# Minibinder variants against a Chloroflexota polyketide cyclase

The target is a polyketide cyclase from Chloroflexota.

Target sequence: MAAQFQHSQVIDRPIDKVFHFMVNEHVRNHPRWDPDIELWLEAERPIEVGTVIRRRNRRSGKPVEGTMQVVEYDHNRAFGMLIHDGPIKMNGRITFEPTGDDSTIVTTYFELPDMDESMDKTFLMRRLEESGKVRKKLIESEIKE

Starting binder: METKEERRKRVRKEIKKLQKKIKKLRKEIEESEDEEEKAELWKKFRKVSAALLDIAEENSDDPEFLPMLIAFIVYSIIENP

Predicted complex (target, then binder):
Amino acid sequence: MAAQFQHSQVIDRPIDKVFHFMVNEHVRNHPRWDPDIELWLEAERPIEVGTVIRRRNRRSGKPVEGTMQVVEYDHNRAFGMLIHDGPIKMNGRITFEPTGDDSTIVTTYFELPDMDESMDKTFLMRRLEESGKVRKKLIESEIKE
Amino acid sequence: METKEERRKRVRKEIKKLQKKIKKLRKEIEESEDEEEKAELWKKFRKVSAALLDIAEENSDDPEFLPMLIAFIVYSIIENP
């Protein structure tokens, strides 16, 4: 059974601005919360279902070439992606929910089709939480409210 | 000339050696309270991770190895998109 896990965070900014920053401007902004990730489009086009974003992932200490194909776009609700980084397949989905005044719950779901559900996720979840703190801080510094 | 089974045996030994290093490094990183020590441990972690990626690339024609390697590669590359 494919390994699945999720990470949630609250970003203290309005949902329309959080979604725009994270999804519509994904290619520009993703490398800003993770400088080990390079993203580019081979031709200019909007982020929409079918868009293929090229990736270079340097987190391992060497470049890993890949792609991200957008498979779901639901404005202010969800952004789904199929990521191939070298030999690794990852299915990702980010959901957005408003909470209280001017705050957004952002939940990222991961599925790893080639991995057993029994894998030790503790170390992985800690790394995702650390990167989430960087993303939250960046978004809250960039978006005024 | 190395047979397919001889290559598999040699590569399995190399993978197991690197997996032991990464498991030890994971534990050391988790237990460290010193940011400078953690930074050095992360450098070692990345070096071992790159070696595992090299093995995966060099042996991509053999489906035996990716299942052995995949969790350790994921630990090294996963990020919050």

All structures and binding outcomes here come from computation, not experiment.

## 1. Glu30 to Ala, Ile73 to Val

If you swap binder Glu30 to Ala and Ile73 to Val, predicted binding goes down. Glu30 (helix 1) rests against target Phe123, and Ile73 (helix 3) against target Ile88. Both replacements are smaller and may cover less hydrophobic surface, but the variant has no reliable placement to confirm this. The starting binder remains the working design.

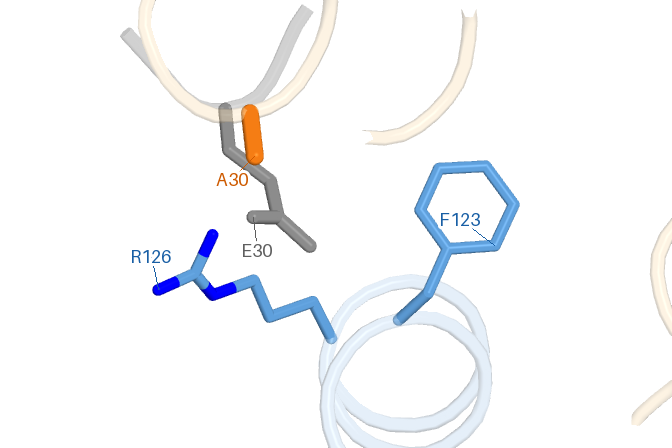
Binder Glu30 to Ala near target Phe123 and Arg126, with the old side chain gray, the new one orange and target residues blue. These views use one predicted model apiece and draw its polar contacts as dashes; the text goes by what most predictions agree on, which may be fewer bonds.

## 2. Arg46 to Gln, Pro81 to Thr

Swapping Arg46 to Gln and Pro81 to Thr is predicted to destabilize binding. Arg46 (helix 2) lies along target Ser60 and Gly61, while the terminal Pro81 nestles against target Met81 and Phe110. Polar threonine may suit those greasy neighbors less, though the new pose is uncertain and either swap could be responsible. Neither is kept.

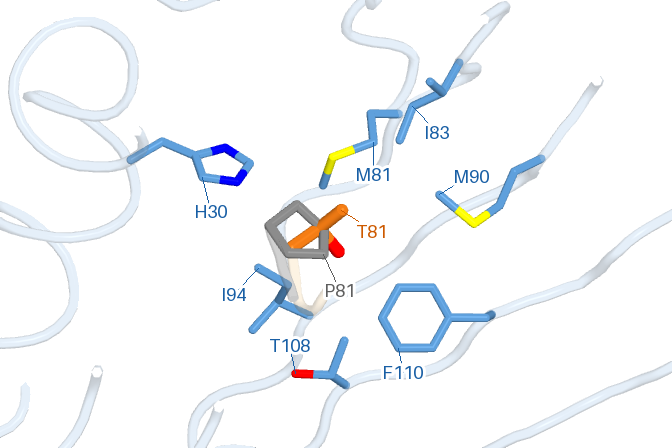
Pro81 to Thr, with target Met81, Thr108 and Phe110.

## 3. Leu53 to Ala, Ile70 to Leu

With Leu53 to Ala and Ile70 to Leu, the binder's hold is expected to loosen sharply. Leu53 (helix 2) covers target Lys62 and Val64, and Ile70 (helix 3) meets target Ile88, Asp114 and Met115. Trimming one and reshaping the other may spoil the fit at both patches. No dependable pose emerges, and both are dropped.

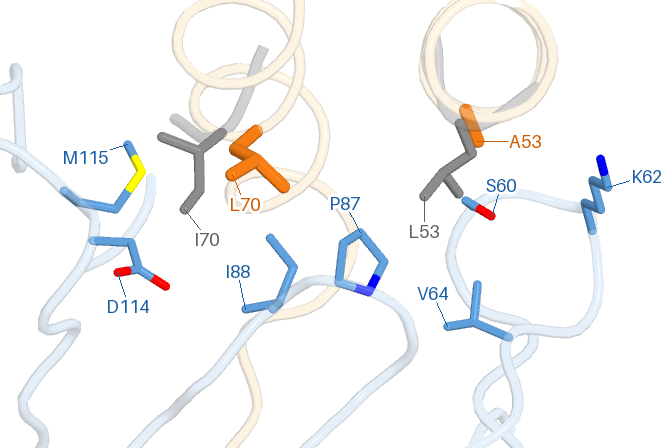
Leu53 to Ala and Ile70 to Leu, with target Lys62, Val64, Ile88 and Met115.

## 4. Glu30 to Asp, Ile77 to Ala

The variant with Glu30 to Asp and Ile77 to Ala models as a compromised binder. Ile77, ending helix 3, touches target Ile88 and hydrogen-bonds through its backbone to target Asn57. Alanine offers less hydrophobic bulk, and aspartate has less reach toward target Phe123. These explanations are tentative because the placement is unresolved. The working design stays.

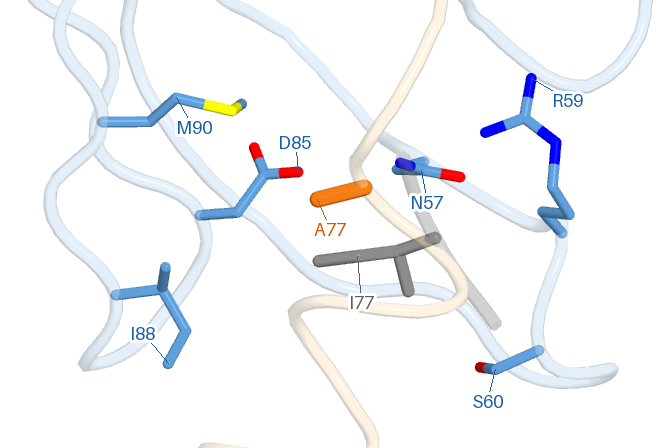
Ile77 to Ala, with target Asn57, Ile88 and Met90.

## 5. Arg26 to Lys

Arg26 to Lys is a large predicted regression from the working design and is discarded. Arg26 (helix 1) forms a salt bridge with target Asp120 and leans on target Phe123. Lysine keeps the charge yet yields no trustworthy pose, suggesting that positive charge alone does not replace arginine here.

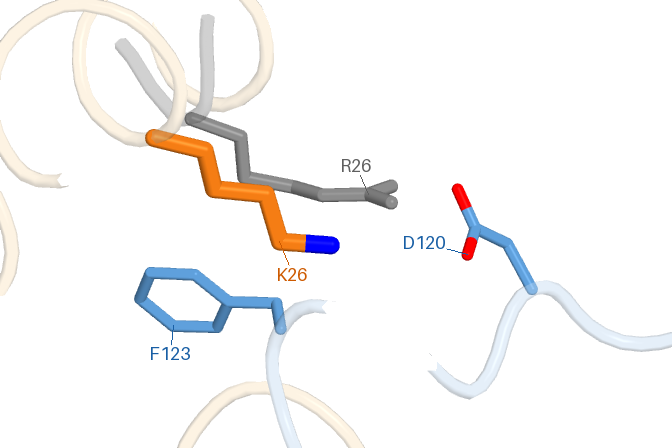
Arg26 to Lys, with target Asp120 and Phe123.

## 6. Glu30 to Asp, Ile78 to Trp

If you swap Glu30 to Asp and Ile78 to Trp, predicted binding drops steeply. Ile78, in the binder's tail, sits among target Phe5, Met90, Leu124 and Leu128. Tryptophan may overfill that hydrophobic pocket, but the pose is doubtful and the shortened residue 30 could contribute. Both are set aside.

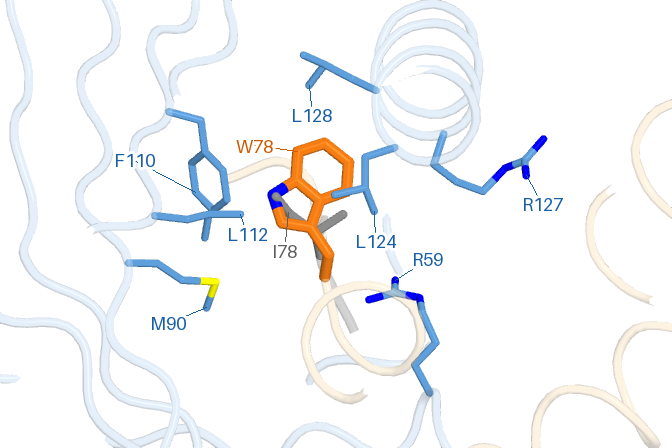
Ile78 to Trp, with target Met90, Leu124 and Leu128.

## 7. Trp42 to Gln, Asn80 to Tyr

Trp42 to Gln with Asn80 to Tyr is computed to be strongly destabilizing for binding. Trp42 (helix 2) lies against target Phe123 and Arg127, and Asn80 in the tail hydrogen-bonds to the backbone of target Leu128. Losing a broad ring and crowding the tail could each hurt, and no firm placement is available to separate them. Neither carries forward.

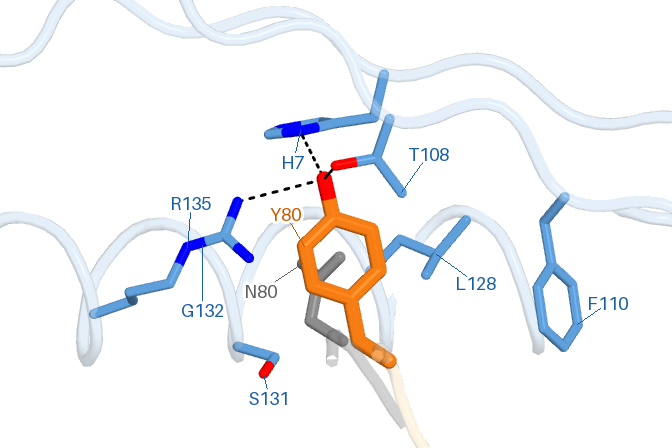
Asn80 to Tyr, with target Leu128, Ser131 and Arg135.

## 8. Asp54 to Ala, Ala71 to Phe

With Asp54 to Ala and Ala71 to Phe, the predicted hold loosens greatly. Asp54 (helix 2) makes a salt bridge to target Lys62 that alanine cannot supply. Ala71 (helix 3) abuts target Met115, where a ring may lack room. The variant's position on the target is unclear, and it is dropped.

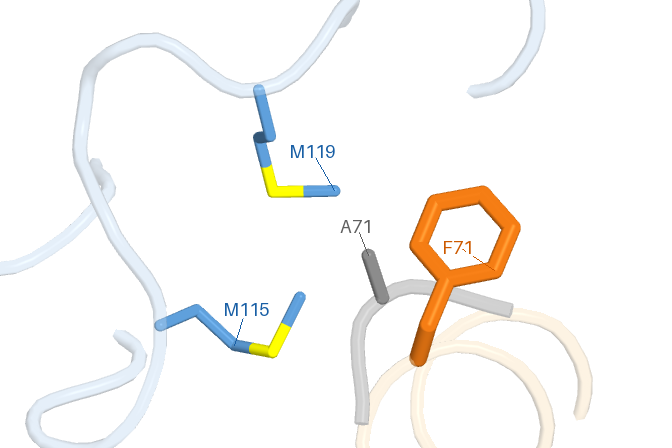
Ala71 to Phe, with target Met115 and Met119.

## 9. Phe45 to Ile

Variant Phe45 to Ile models as a badly compromised binder and is not kept. Phe45 (helix 2) touches target Phe123. Isoleucine is also hydrophobic but gives no convincing pose, so the ring's size or flat shape probably matters.

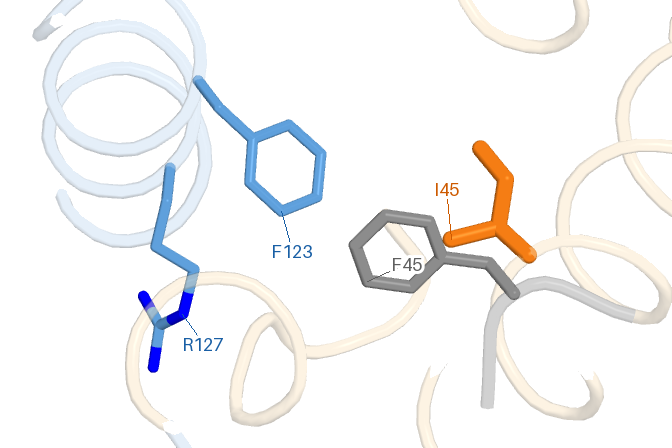
Phe45 to Ile, with target Phe123 and Arg127.

## 10. Glu79 to Gln

Glu79 to Gln shows essentially no predicted change from the working design, which stays. Glutamine preserves this tail residue's hydrogen bond to target His30 and its contact with target Ile37. It loses a salt bridge to target Arg55 and a contact with target Arg59, but also removes a negative charge near target Asp34. These effects may cancel.

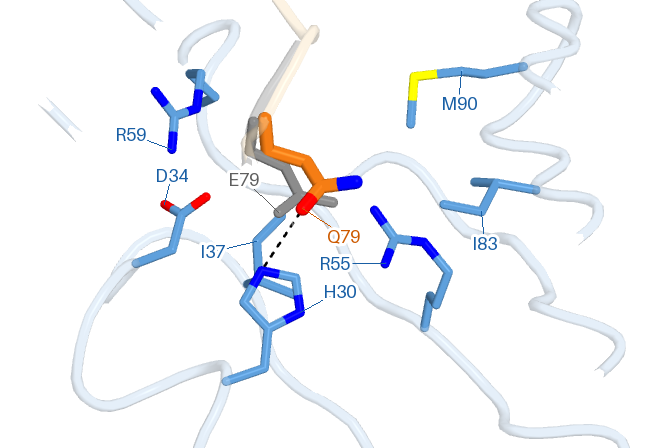
Glu79 to Gln, with target His30, Asp34, Ile37 and Arg55.

## 11. Arg26 to Glu

If you swap Arg26 to Glu, predicted binding goes down. In this design's geometry, reversing the charge would replace the salt bridge to target Asp120 with repulsion, although the variant's pose is too uncertain to show it. The working design is unchanged.

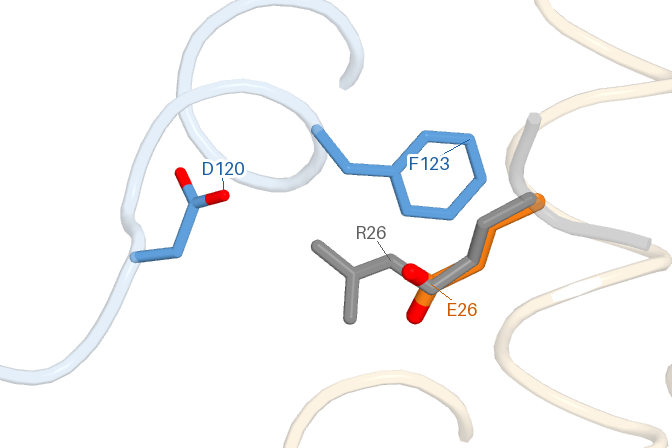
Arg26 to Glu, with target Asp120 and Phe123.

## 12. Arg46 to Thr, Ser76 to Tyr

Arg46 to Thr with Ser76 to Tyr is predicted to destabilize binding severely. Arg46 and Ser76 (helix 3) both touch target Ser60. Threonine may fall short of that loop while tyrosine crowds it, but no secure placement supports either idea. Both are discarded.

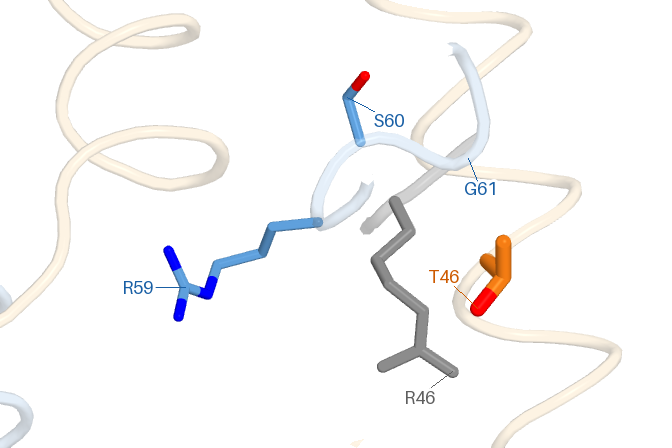
Arg46 to Thr, with target Arg59, Ser60 and Gly61.

## 13. Lys23 to Leu, Tyr75 to Pro

With Lys23 to Leu and Tyr75 to Pro, the hold is predicted to tighten, and this variant becomes the working design. Position 23 (helix 1) has no consistent target contact before or after. Pro75 (helix 3) retains tyrosine's contact with target Phe123 and backbone hydrogen bond to target Arg127, but gives up target Met119, Asp120 and Leu124. Binder Arg26 also loses its salt bridge to Asp120.

The contacts do not readily explain the gain. Proline may shape the backbone leading into the tail, or leucine may stabilize helix 1, and neither swap is tested alone.

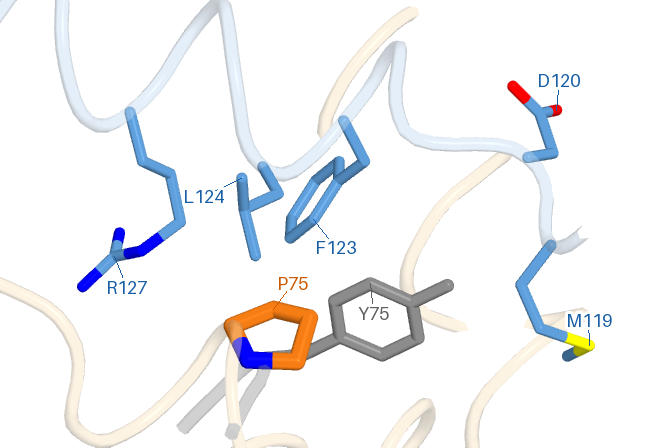
Tyr75 to Pro, with target Met119, Asp120, Phe123, Leu124 and Arg127.

## 14. Arg46 to Tyr, Ile70 to Leu

The variant with Arg46 to Tyr and Ile70 to Leu models as a compromised binder and is dropped. Tyr46 trades a hydrogen bond to the backbone of target Arg59 for one to target Arg127, removing a like-charge pairing. Leu70 keeps isoleucine's partners, while binder Ala71 loses target Met115. The contacts give no clear cause for the decline.

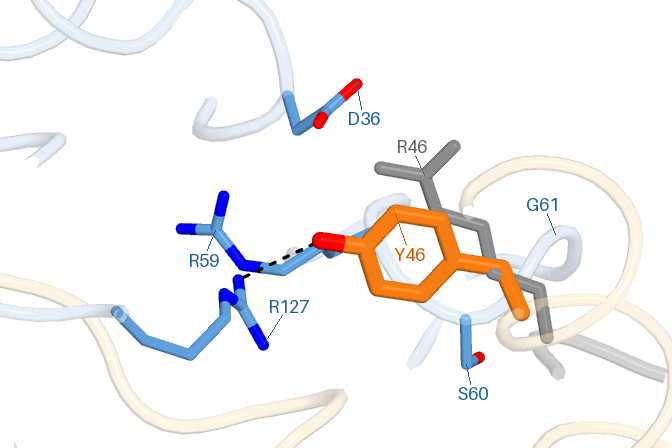
Arg46 to Tyr, with target Arg59, Ser60 and Arg127.

## 15. Leu53 to Phe

Leu53 to Phe is a large predicted regression and is not adopted. In the working design, Leu53 touches target Pro87. Phenylalanine instead meets target Ser60, Lys62 and Val64, with the binder in a different pose. The ring is probably too bulky for the previous arrangement.

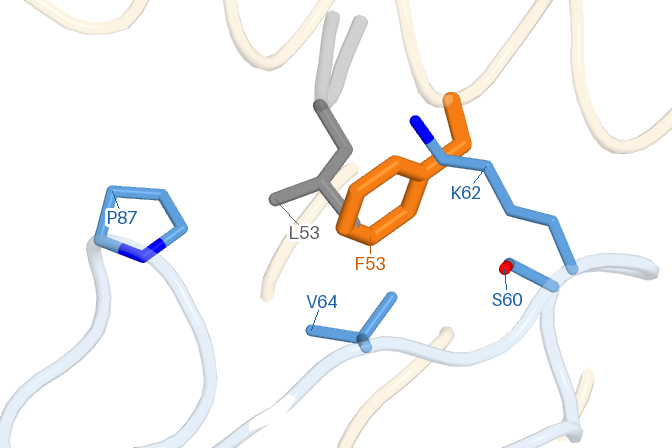
Leu53 to Phe, with target Ser60, Lys62, Val64 and Pro87.

## 16. Arg26 to Glu, Ala71 to Asn

If you swap Arg26 to Glu and Ala71 to Asn, predicted binding goes up, and both join the working design. Glu26 keeps the contact with target Phe123. Asn71 stays against target Met119 but leaves target Met115. Elsewhere, binder Ile29 reaches Phe123, and the backbone of binder Ser76 bonds to target Arg127.

Glu26 fares poorly in variant 11, but here the Asp120 salt bridge is already gone, which may make the reversal tolerable. The gain cannot be assigned to either swap.

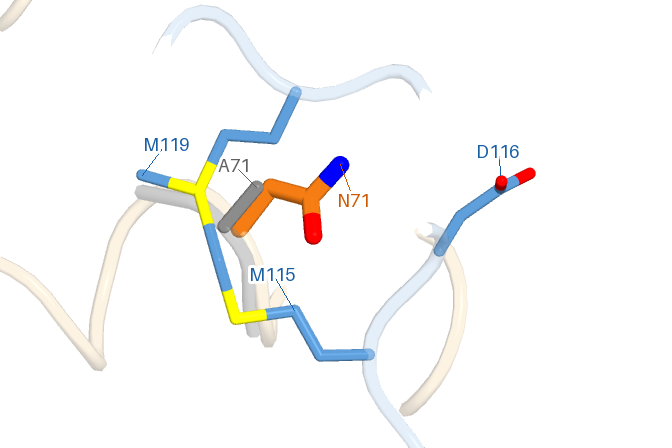
Ala71 to Asn, with target Met115, Asp116 and Met119.

## 17. Glu30 to Leu

Glu30 to Leu is predicted to stabilize binding and enters the working design. Leucine keeps the contacts with target Phe123 and Arg126 and adds target Thr122. A sizable nonpolar side chain likely covers this face of the target helix better than a charged one. That fits the earlier losses with the shorter Ala and Asp, though those came with other swaps.

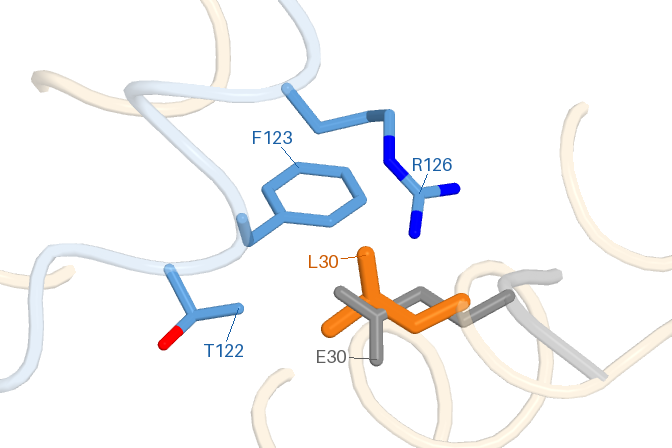
Glu30 to Leu, with target Thr122, Phe123 and Arg126.

## 18. Glu57 to Tyr

With Glu57 to Tyr, the hold is expected to loosen markedly, so Glu57 stays. This helix 2 residue forms a salt bridge with target Lys62. Tyrosine instead touches target Ser60, Val64, Pro87 and Ile88 and hydrogen-bonds to target Asp85. The binder shifts, pulling its Ile29 and Leu30 off target Phe123. The new contacts apparently cannot repay those losses.

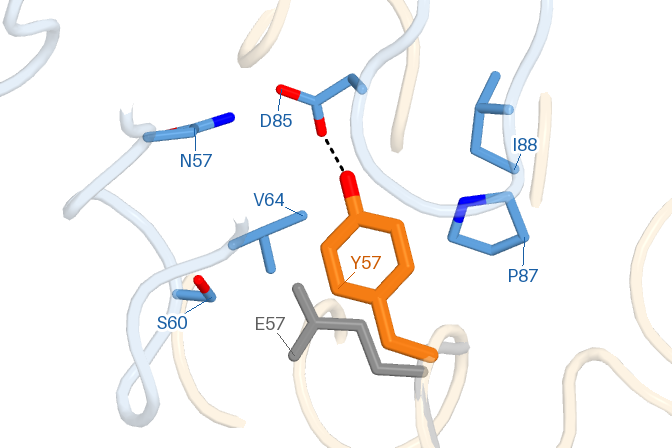
Glu57 to Tyr, with the old binder laid onto the new pose beside target Val64, Asp85, Pro87 and Ile88.

## 19. Glu26 to Val, Ala50 to Pro

The variant with Glu26 to Val and Ala50 to Pro models as a severely compromised binder and is discarded. Val26 still touches target Phe123, and Pro50 adds target Ser60 and Gly61 to alanine's contact with target Lys62. However, binder Ser76 loses its bond to target Arg127, and binder Ile78 leaves target Met90. Proline may distort helix 2, though valine could share the blame.

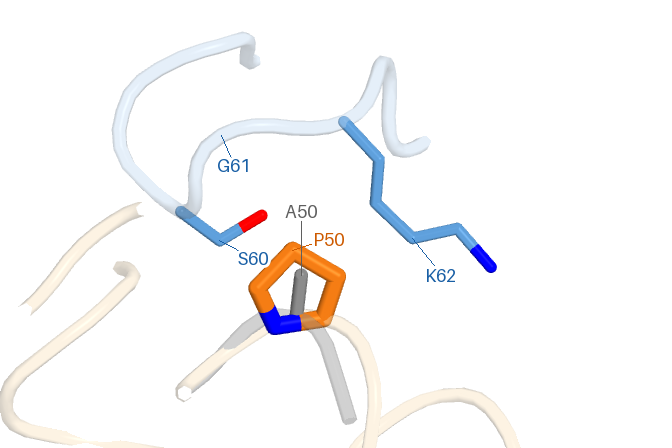
Ala50 to Pro, with target Ser60, Gly61 and Lys62.

## The resulting design

Variant 17 is the best overall, with a confidently modeled interface and far better predicted binding than the start. It carries Lys23 to Leu, Arg26 to Glu, Glu30 to Leu, Ala71 to Asn and Tyr75 to Pro.

Final binder: METKEERRKRVRKEIKKLQKKILKLEKEILESEDEEEKAELWKKFRKVSAALLDIAEENSDDPEFLPMLINFIVPSIIENP

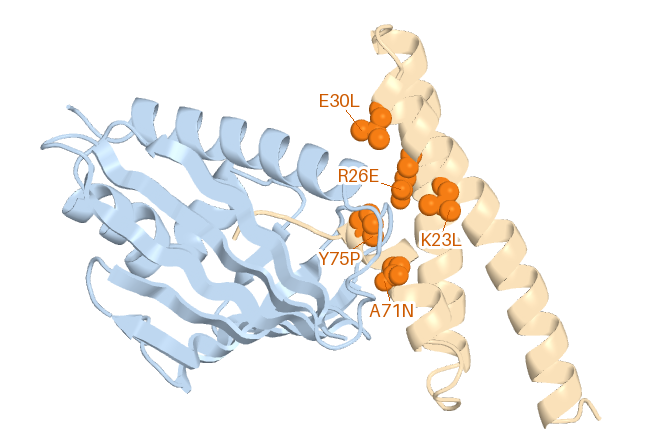
The final complex, with the target pale blue, the binder pale orange and the side chains that differ from the start as orange spheres.

## What this target wants

The predictions favor surrounding target Phe123 with nonpolar side chains: binder Ile29, Leu30, Trp42, Phe45 and Pro75. The clearest evidence is for leucine at 30 and an aromatic ring at 45. They also favor acidic binder residues at 54 and 57 facing target Lys62, with medium-sized Leu53 alongside.

In the favored design, binder Ile70, Ile73, Val74 and Ile77 cover target Ile88, and Asn71 hydrogen-bonds to the backbone of target Asp116. The tail fits Ile78 and Pro81 into hydrophobic surroundings, with polar Asn80 between them. Position 79 accepts Glu or Gln, while the preference at 26 seems to depend on the surrounding design.

The predictions argue against large rings at binder positions 53 and 57. Less certainly, because the swaps came in pairs, they disfavor rings at 71, 76, 78 and 80, trimming the isoleucines of helix 3, replacing Arg46, and placing proline within helix 2.